# Changing a minibinder against a MarR family regulator

Our target is a DNA-binding MarR family transcriptional regulator from Actinomycetes.

Target sequence: MADAARLGELLMAASRLFSQRGTAAFGEHGLSPARVRLLTTVGSAPRLKMAEAASAMGVTARAVTPLVDALESEGLLTRHPDPADRRATRLDLTPAGTEALVTIEQLQSSVSAQIFSTLSTSEQAELERLLAKFVSSKA

Starting minibinder: MVKKLRRIFKKKEKLLQKLVSEYLESAVARGVSPEEYEKLLDEGLQMLDFFRFVSNFILSEVEAAEEEQ

Computed backbone of the complex, before any changes:
Amino acid sequence: MADAARLGELLMAASRLFSQRGTAAFGEHGLSPARVRLLTTVGSAPRLKMAEAASAMGVTARAVTPLVDALESEGLLTRHPDPADRRATRLDLTPAGTEALVTIEQLQSSVSAQIFSTLSTSEQAELERLLAKFVSSKA
Amino acid sequence: MVKKLRRIFKKKEKLLQKLVSEYLESAVARGVSPEEYEKLLDEGLQMLDFFRFVSNFILSEVEAAEEEQ
Repeated sequence: MADAARLGELLMAASRLFSQRGTAAFGEHGLSPARVRLLTTVGSAPRLKMAEAASAMGVTARAVTPLVDALESEGLLTRHPDPADRRATRLDLTPAGTEALVTIEQLQSSVSAQIFSTLSTSEQAELERLLAKFVSSKA
Repeated sequence: MVKKLRRIFKKKEKLLQKLVSEYLESAVARGVSPEEYEKLLDEGLQMLDFFRFVSNFILSEVEAAEEEQ
């Protein structure tokens, strides 16, 4: 009972730590959480429709458009008409956008390594096992 | 019961998505700075993520209780 409540508090604290460290690291490279999410989404599905990218982010295309505008003006994304549906817009990463995604992946890996550095390799493996067990039982 | 509750949370999630999107679209119409817009977008996405987390947690707890019956 008390241990479970304490565990919940620790998980929430860990989540905040990941968010804080990730945001700081990404911020040093000009990458807000929304930018990271959009670039990652487009990178995972090349030529993704803008509506699909917005849906993946949980908002409307109209709400995501100012961010797409910003990224396109910075040379990280391009948009172009869908040849099969002239009313639809598709998104692609530019070479600079692809480089930003590599940086994002490197930063995510670095933040994780930094956060878990106080745990031994065996402690990390046990934590991974326990978390994977928890996550799979809740799926 | 879990199926009915899941449908309710999905409906409420869609309502929250609509409210967040309408709020963000209003900010676009008002012409807030790009920097302010990205902060609002980040906050809206956080709110949606939190709702999904809480919803999934509650569903998992209810499902576990039903399996024990």

Every structure and binding effect here is a computed estimate that only experiments could confirm.

## E38S

We begin with E38S, on the binder's second helix, and it is predicted to weaken binding greatly. The glutamate forms a salt bridge with target R35, hydrogen-bonds to target S32 and rests against target L67. With serine, the binder cannot be placed reliably, probably because both reach and charge are gone.

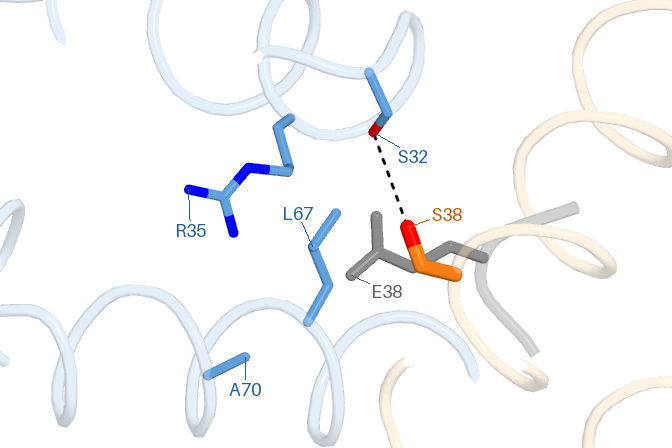
E38S, with the old side chain gray, the new one orange, and target S32, R35 and L67 blue. Throughout, dashed lines are the polar contacts of just the one model drawn; only those that persist from model to model count as bonds in the text.

## E25M/D42L

Next comes E25M/D42L, and computed binding goes down. On the first helix, M25 still meets target R62 but loses the hydrogen bond to target T60. Likewise, L42 keeps target P33 but gives up the bond to the target's A34 backbone. The binder shifts, and either lost bond could contribute.

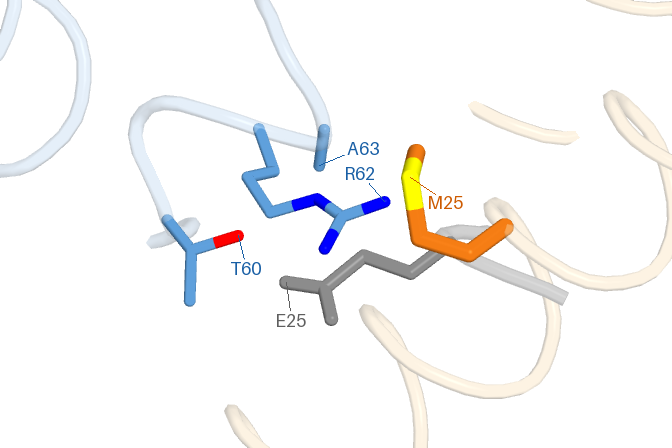
E25M beside target T60, R62 and A63.

## Q17E/S21F

Q17E/S21F is expected to be a weaker binder than the incumbent, still our starting design. Binder position 17 only grazes target G58 either way. Phenylalanine at 21 trades serine's hydrogen bond to the target's T60 backbone for contact with target R62 and A63. Binder E25 also loses its bond to T60, so the added bulk may disturb this polar patch.

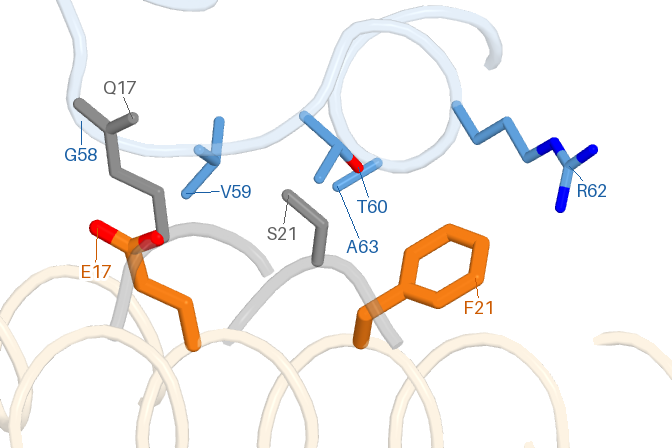
Q17E/S21F with target G58, T60, R62 and A63.

## E38R/F53M

E38R/F53M is predicted to be severely damaging, and no dependable bound structure emerges. Arginine puts a positive charge where glutamate pairs with target R35, while methionine replaces a ring lying against target M12. Repulsion is a plausible cause, though we cannot separate the two changes.

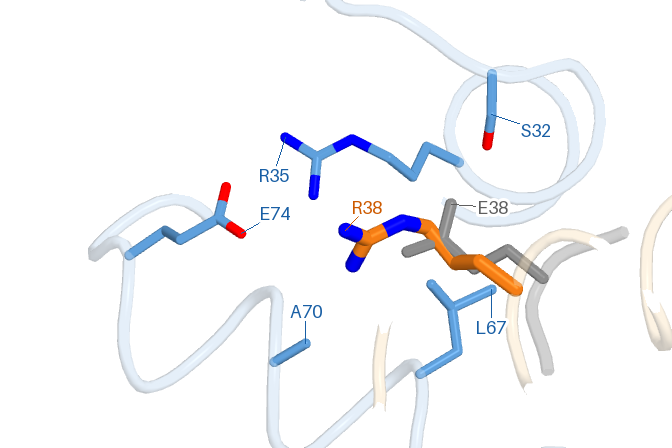
E38R among target S32, R35, L67 and E74.

## Q17L/D42S

With Q17L/D42S, computed binding goes up. Where glutamine skims target G58, leucine settles against target V59 and T60. Serine preserves aspartate's contact with target P33 and its bond to the target's A34 backbone, suggesting that charge is unnecessary there. Binder R52 gains a bond to the G58 backbone, while binder S21 and E25 lose theirs to T60. Both changes go forward, their individual shares unknown.

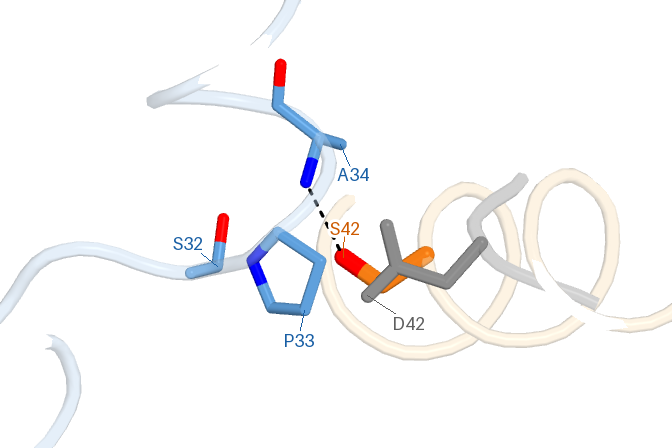
D42S next to target S32, P33 and A34.

## L17F/S42T

L17F/S42T is far inferior to this new incumbent by the score. Phenylalanine covers target G58 as well as V59 and T60, and threonine keeps serine's contacts. However, binder R52 loses its hold on G58, and binder E25 loses a salt bridge to target R62. Extra bulk at either position may cost interactions elsewhere.

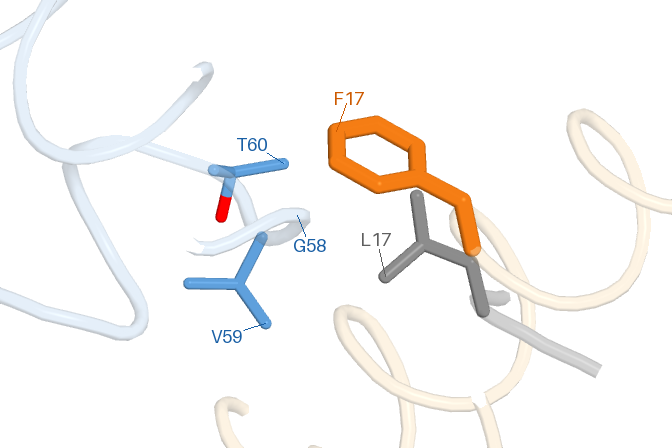
L17F alongside target G58, V59 and T60.

## L17Q/L24T

L17Q/L24T is predicted to strengthen binding. The restored glutamine lies against target G58 instead of V59 and T60, and threonine sits against target A63, which leucine only brushes. Binder S21 and E25 regain their hydrogen bonds to T60, perhaps because the smaller residue at 24 lets the helix seat better. This candidate becomes the incumbent, carrying L24T/D42S relative to the start.

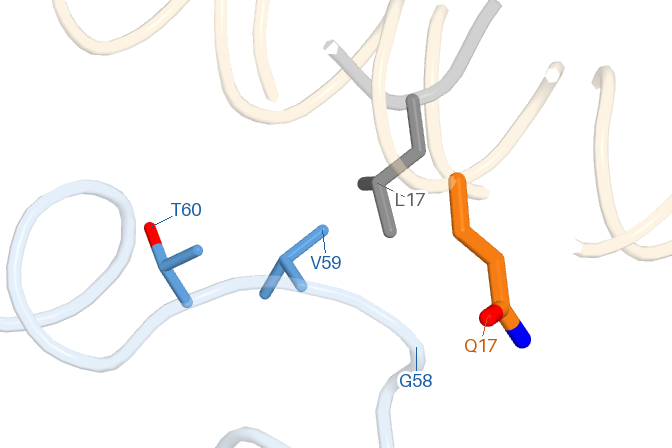
L17Q with target G58, V59 and T60.

## E38F

E38F sends computed binding sharply down, leaving the binder's placement uncertain. A ring might cover target L67, but it cannot replace glutamate's bonds to target S32 and R35. As with serine and arginine here, the missing carboxylate is the likely problem.

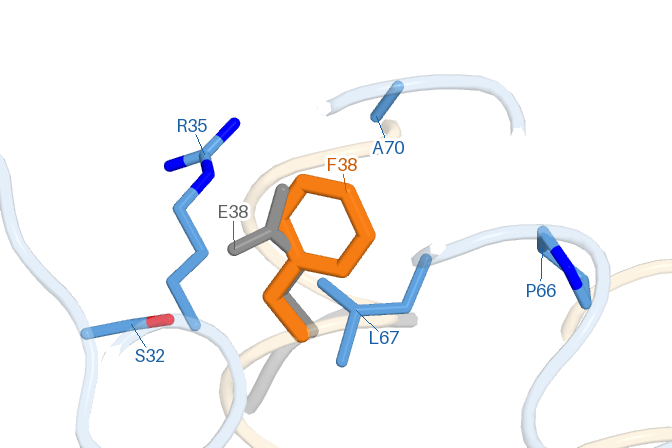
E38F near target S32, R35 and L67.

## V28K/L41M

We expect V28K/L41M to be a much weaker binder. Lysine retains valine's contact with target P66, and methionine adds target A63 to leucine's contact with target A34. But binder T24 leaves A63, and binder Y37 loses both packing and a backbone hydrogen bond at target L67. One or both longer side chains may displace their neighbours.

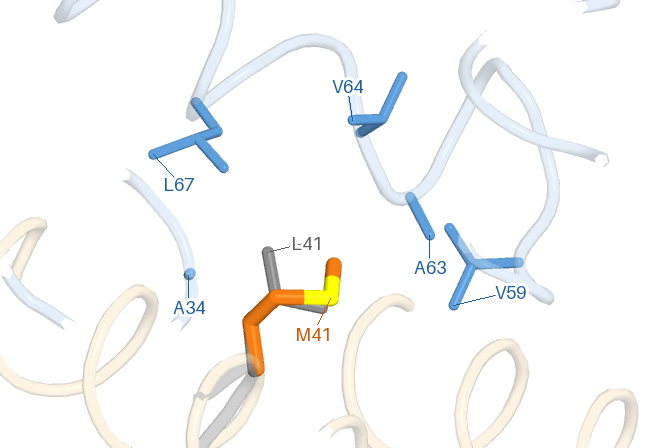
L41M amid target A34, A63, V64 and L67.

## Y37D/L48I

Y37D/L48I is inferior by the score. The tyrosine hydrogen-bonds to the target backbone at A63 and L67 and lies over target P66 and L67, whereas aspartate scarcely reaches P66. Binder position 48 makes only glancing contact near target G58 before and after. That points toward the lost tyrosine, without isolating it.

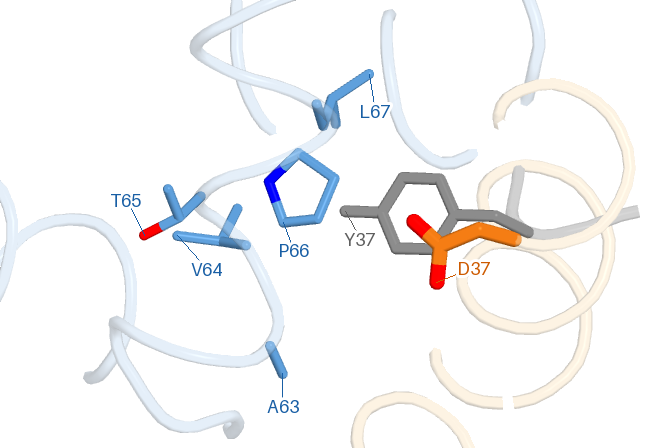
Y37D opposite target A63, P66 and L67.

## Y37S/F57L

Y37S/F57L is predicted to weaken binding. Serine forfeits the tyrosine's backbone bonds and only skims target P66. Further along the second helix, leucine at 57 keeps target L11 but exchanges target G8 for F134. With two rings removed together, this candidate cannot tell us what each is worth.

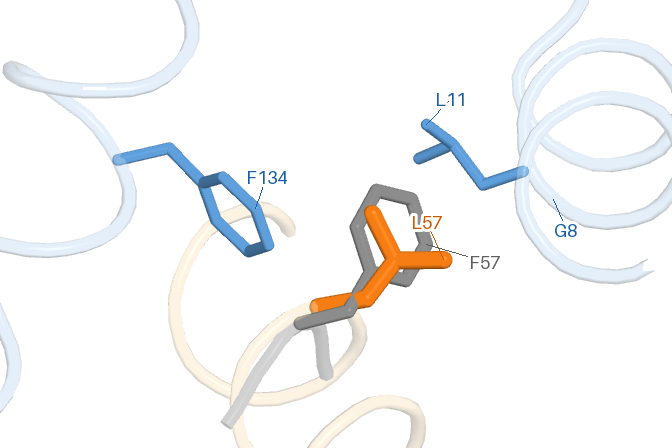
F57L with target G8, L11 and F134.

## F57D

For F57D, computed binding falls steeply. Phenylalanine rests on target G8 and L11, while aspartate merely brushes target M12. A short, charged side chain probably suits this nonpolar patch poorly. Distant contacts go too, including those of binder T24 with target A63 and binder V28 with target P66.

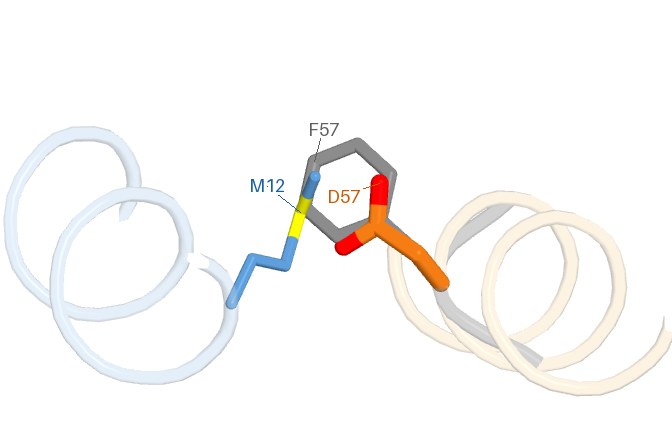
F57D near target M12, with the old binder laid onto the new pose.

## Y37S

Y37S alone is predicted to be damaging. The bonds to the target's A63 and L67 backbone disappear, leaving faint contact with target P66. Binder L41 picks up target V59 and V64, apparently without compensating. We now see that removing tyrosine carries its own cost, presumably because serine's hydroxyl cannot reach as far.

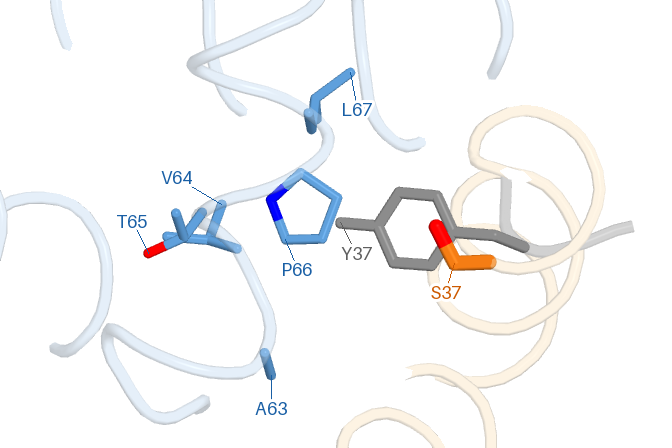
Y37S facing target A63, P66 and L67.

## Q46D

Q46D leaves computed binding about level. Glutamine hydrogen-bonds to target S19 and T23 and touches target P33; aspartate instead forms a salt bridge with target R37. The two arrangements seem roughly equivalent, and the incumbent keeps Q46.

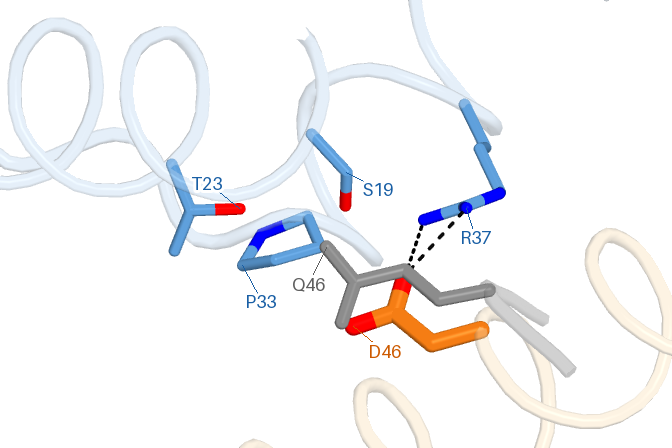
Q46D among target S19, T23, P33 and R37.

## F50H/F57W

F50H/F57W is predicted to be tolerated, with no clear gain. Histidine gives up phenylalanine's packing against target R16 and only grazes target S15 and S19. Tryptophan maintains contact with target G8 and L11, consistent with that patch accepting a large aromatic group. Neither change goes forward.

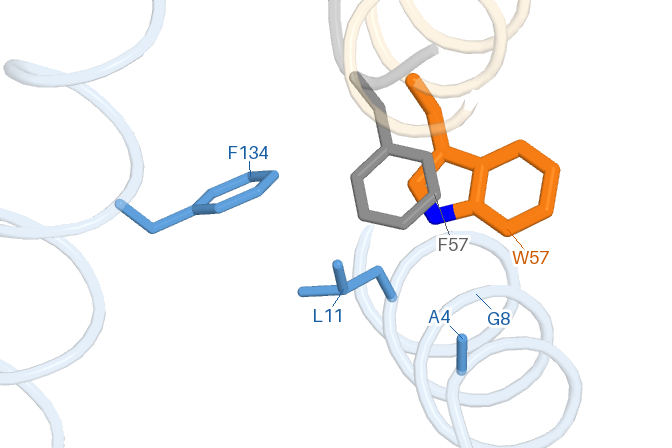
F57W beside target A4, G8, L11 and F134.

## E61I

E61I is predicted to be advantageous, and we keep it. Neither glutamate nor isoleucine makes a persistent target contact from this second-helix position, so the contacts do not explain the gain.

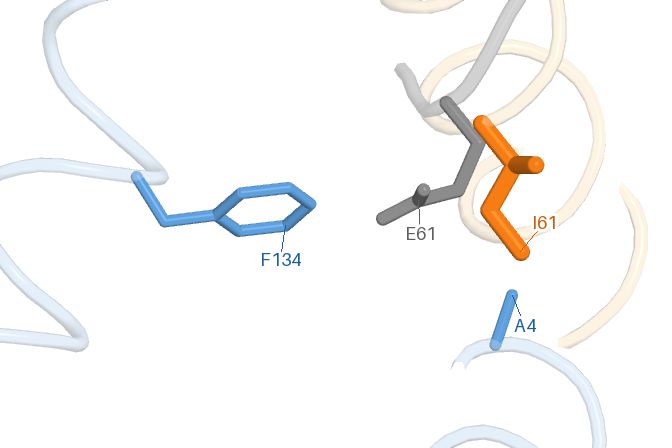
E61I shown with target A4 and F134.

## L24T/D42S/E61I

Our best design overall carries L24T/D42S/E61I. It is expected to be a much stronger binder than the start, and its interface is modelled with confidence.

Final sequence: MVKKLRRIFKKKEKLLQKLVSEYTESAVARGVSPEEYEKLLSEGLQMLDFFRFVSNFILSIVEAAEEEQ

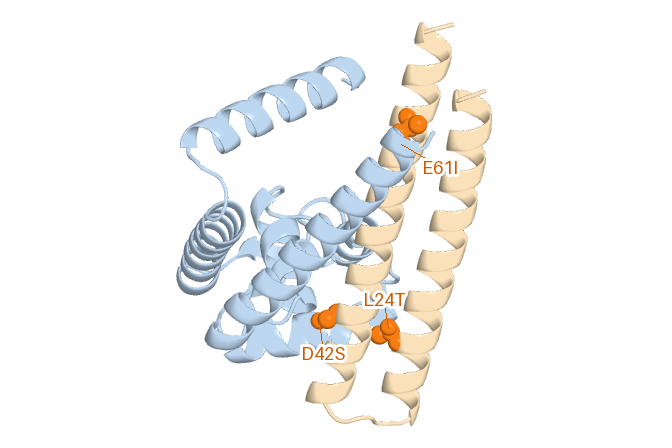
The whole final complex, with the target pale blue, the binder pale orange, and side chains that differ from the start as orange spheres.

So what does this target want? On the binder's second helix, the predictions favor glutamate at 38 for target S32 and R35, tyrosine at 37 to reach the target backbone at A63 and L67, and a large nonpolar ring at 57 for target G8 and L11. Position 42 does well with serine bonding to the target's A34 backbone, while 46 accepts glutamine or aspartate. Binder L45 and F53 add packing, and binder D49 pairs with target R37, though none of these is tested alone.

On the first helix, the predictions favor a compact threonine at 24 against target A63, in a design where binder S21 and E25 hydrogen-bond to target T60. They also prefer isoleucine to glutamate at binder position 61, for unclear reasons.

They disfavor losing the acid at 38, shortening 37 or putting aspartate at 57. The paired changes also suggest caution with bulkier residues at binder positions 17, 21, 28, 41 and 42, where a contact kept or gained locally can come with hydrogen bonds lost nearby.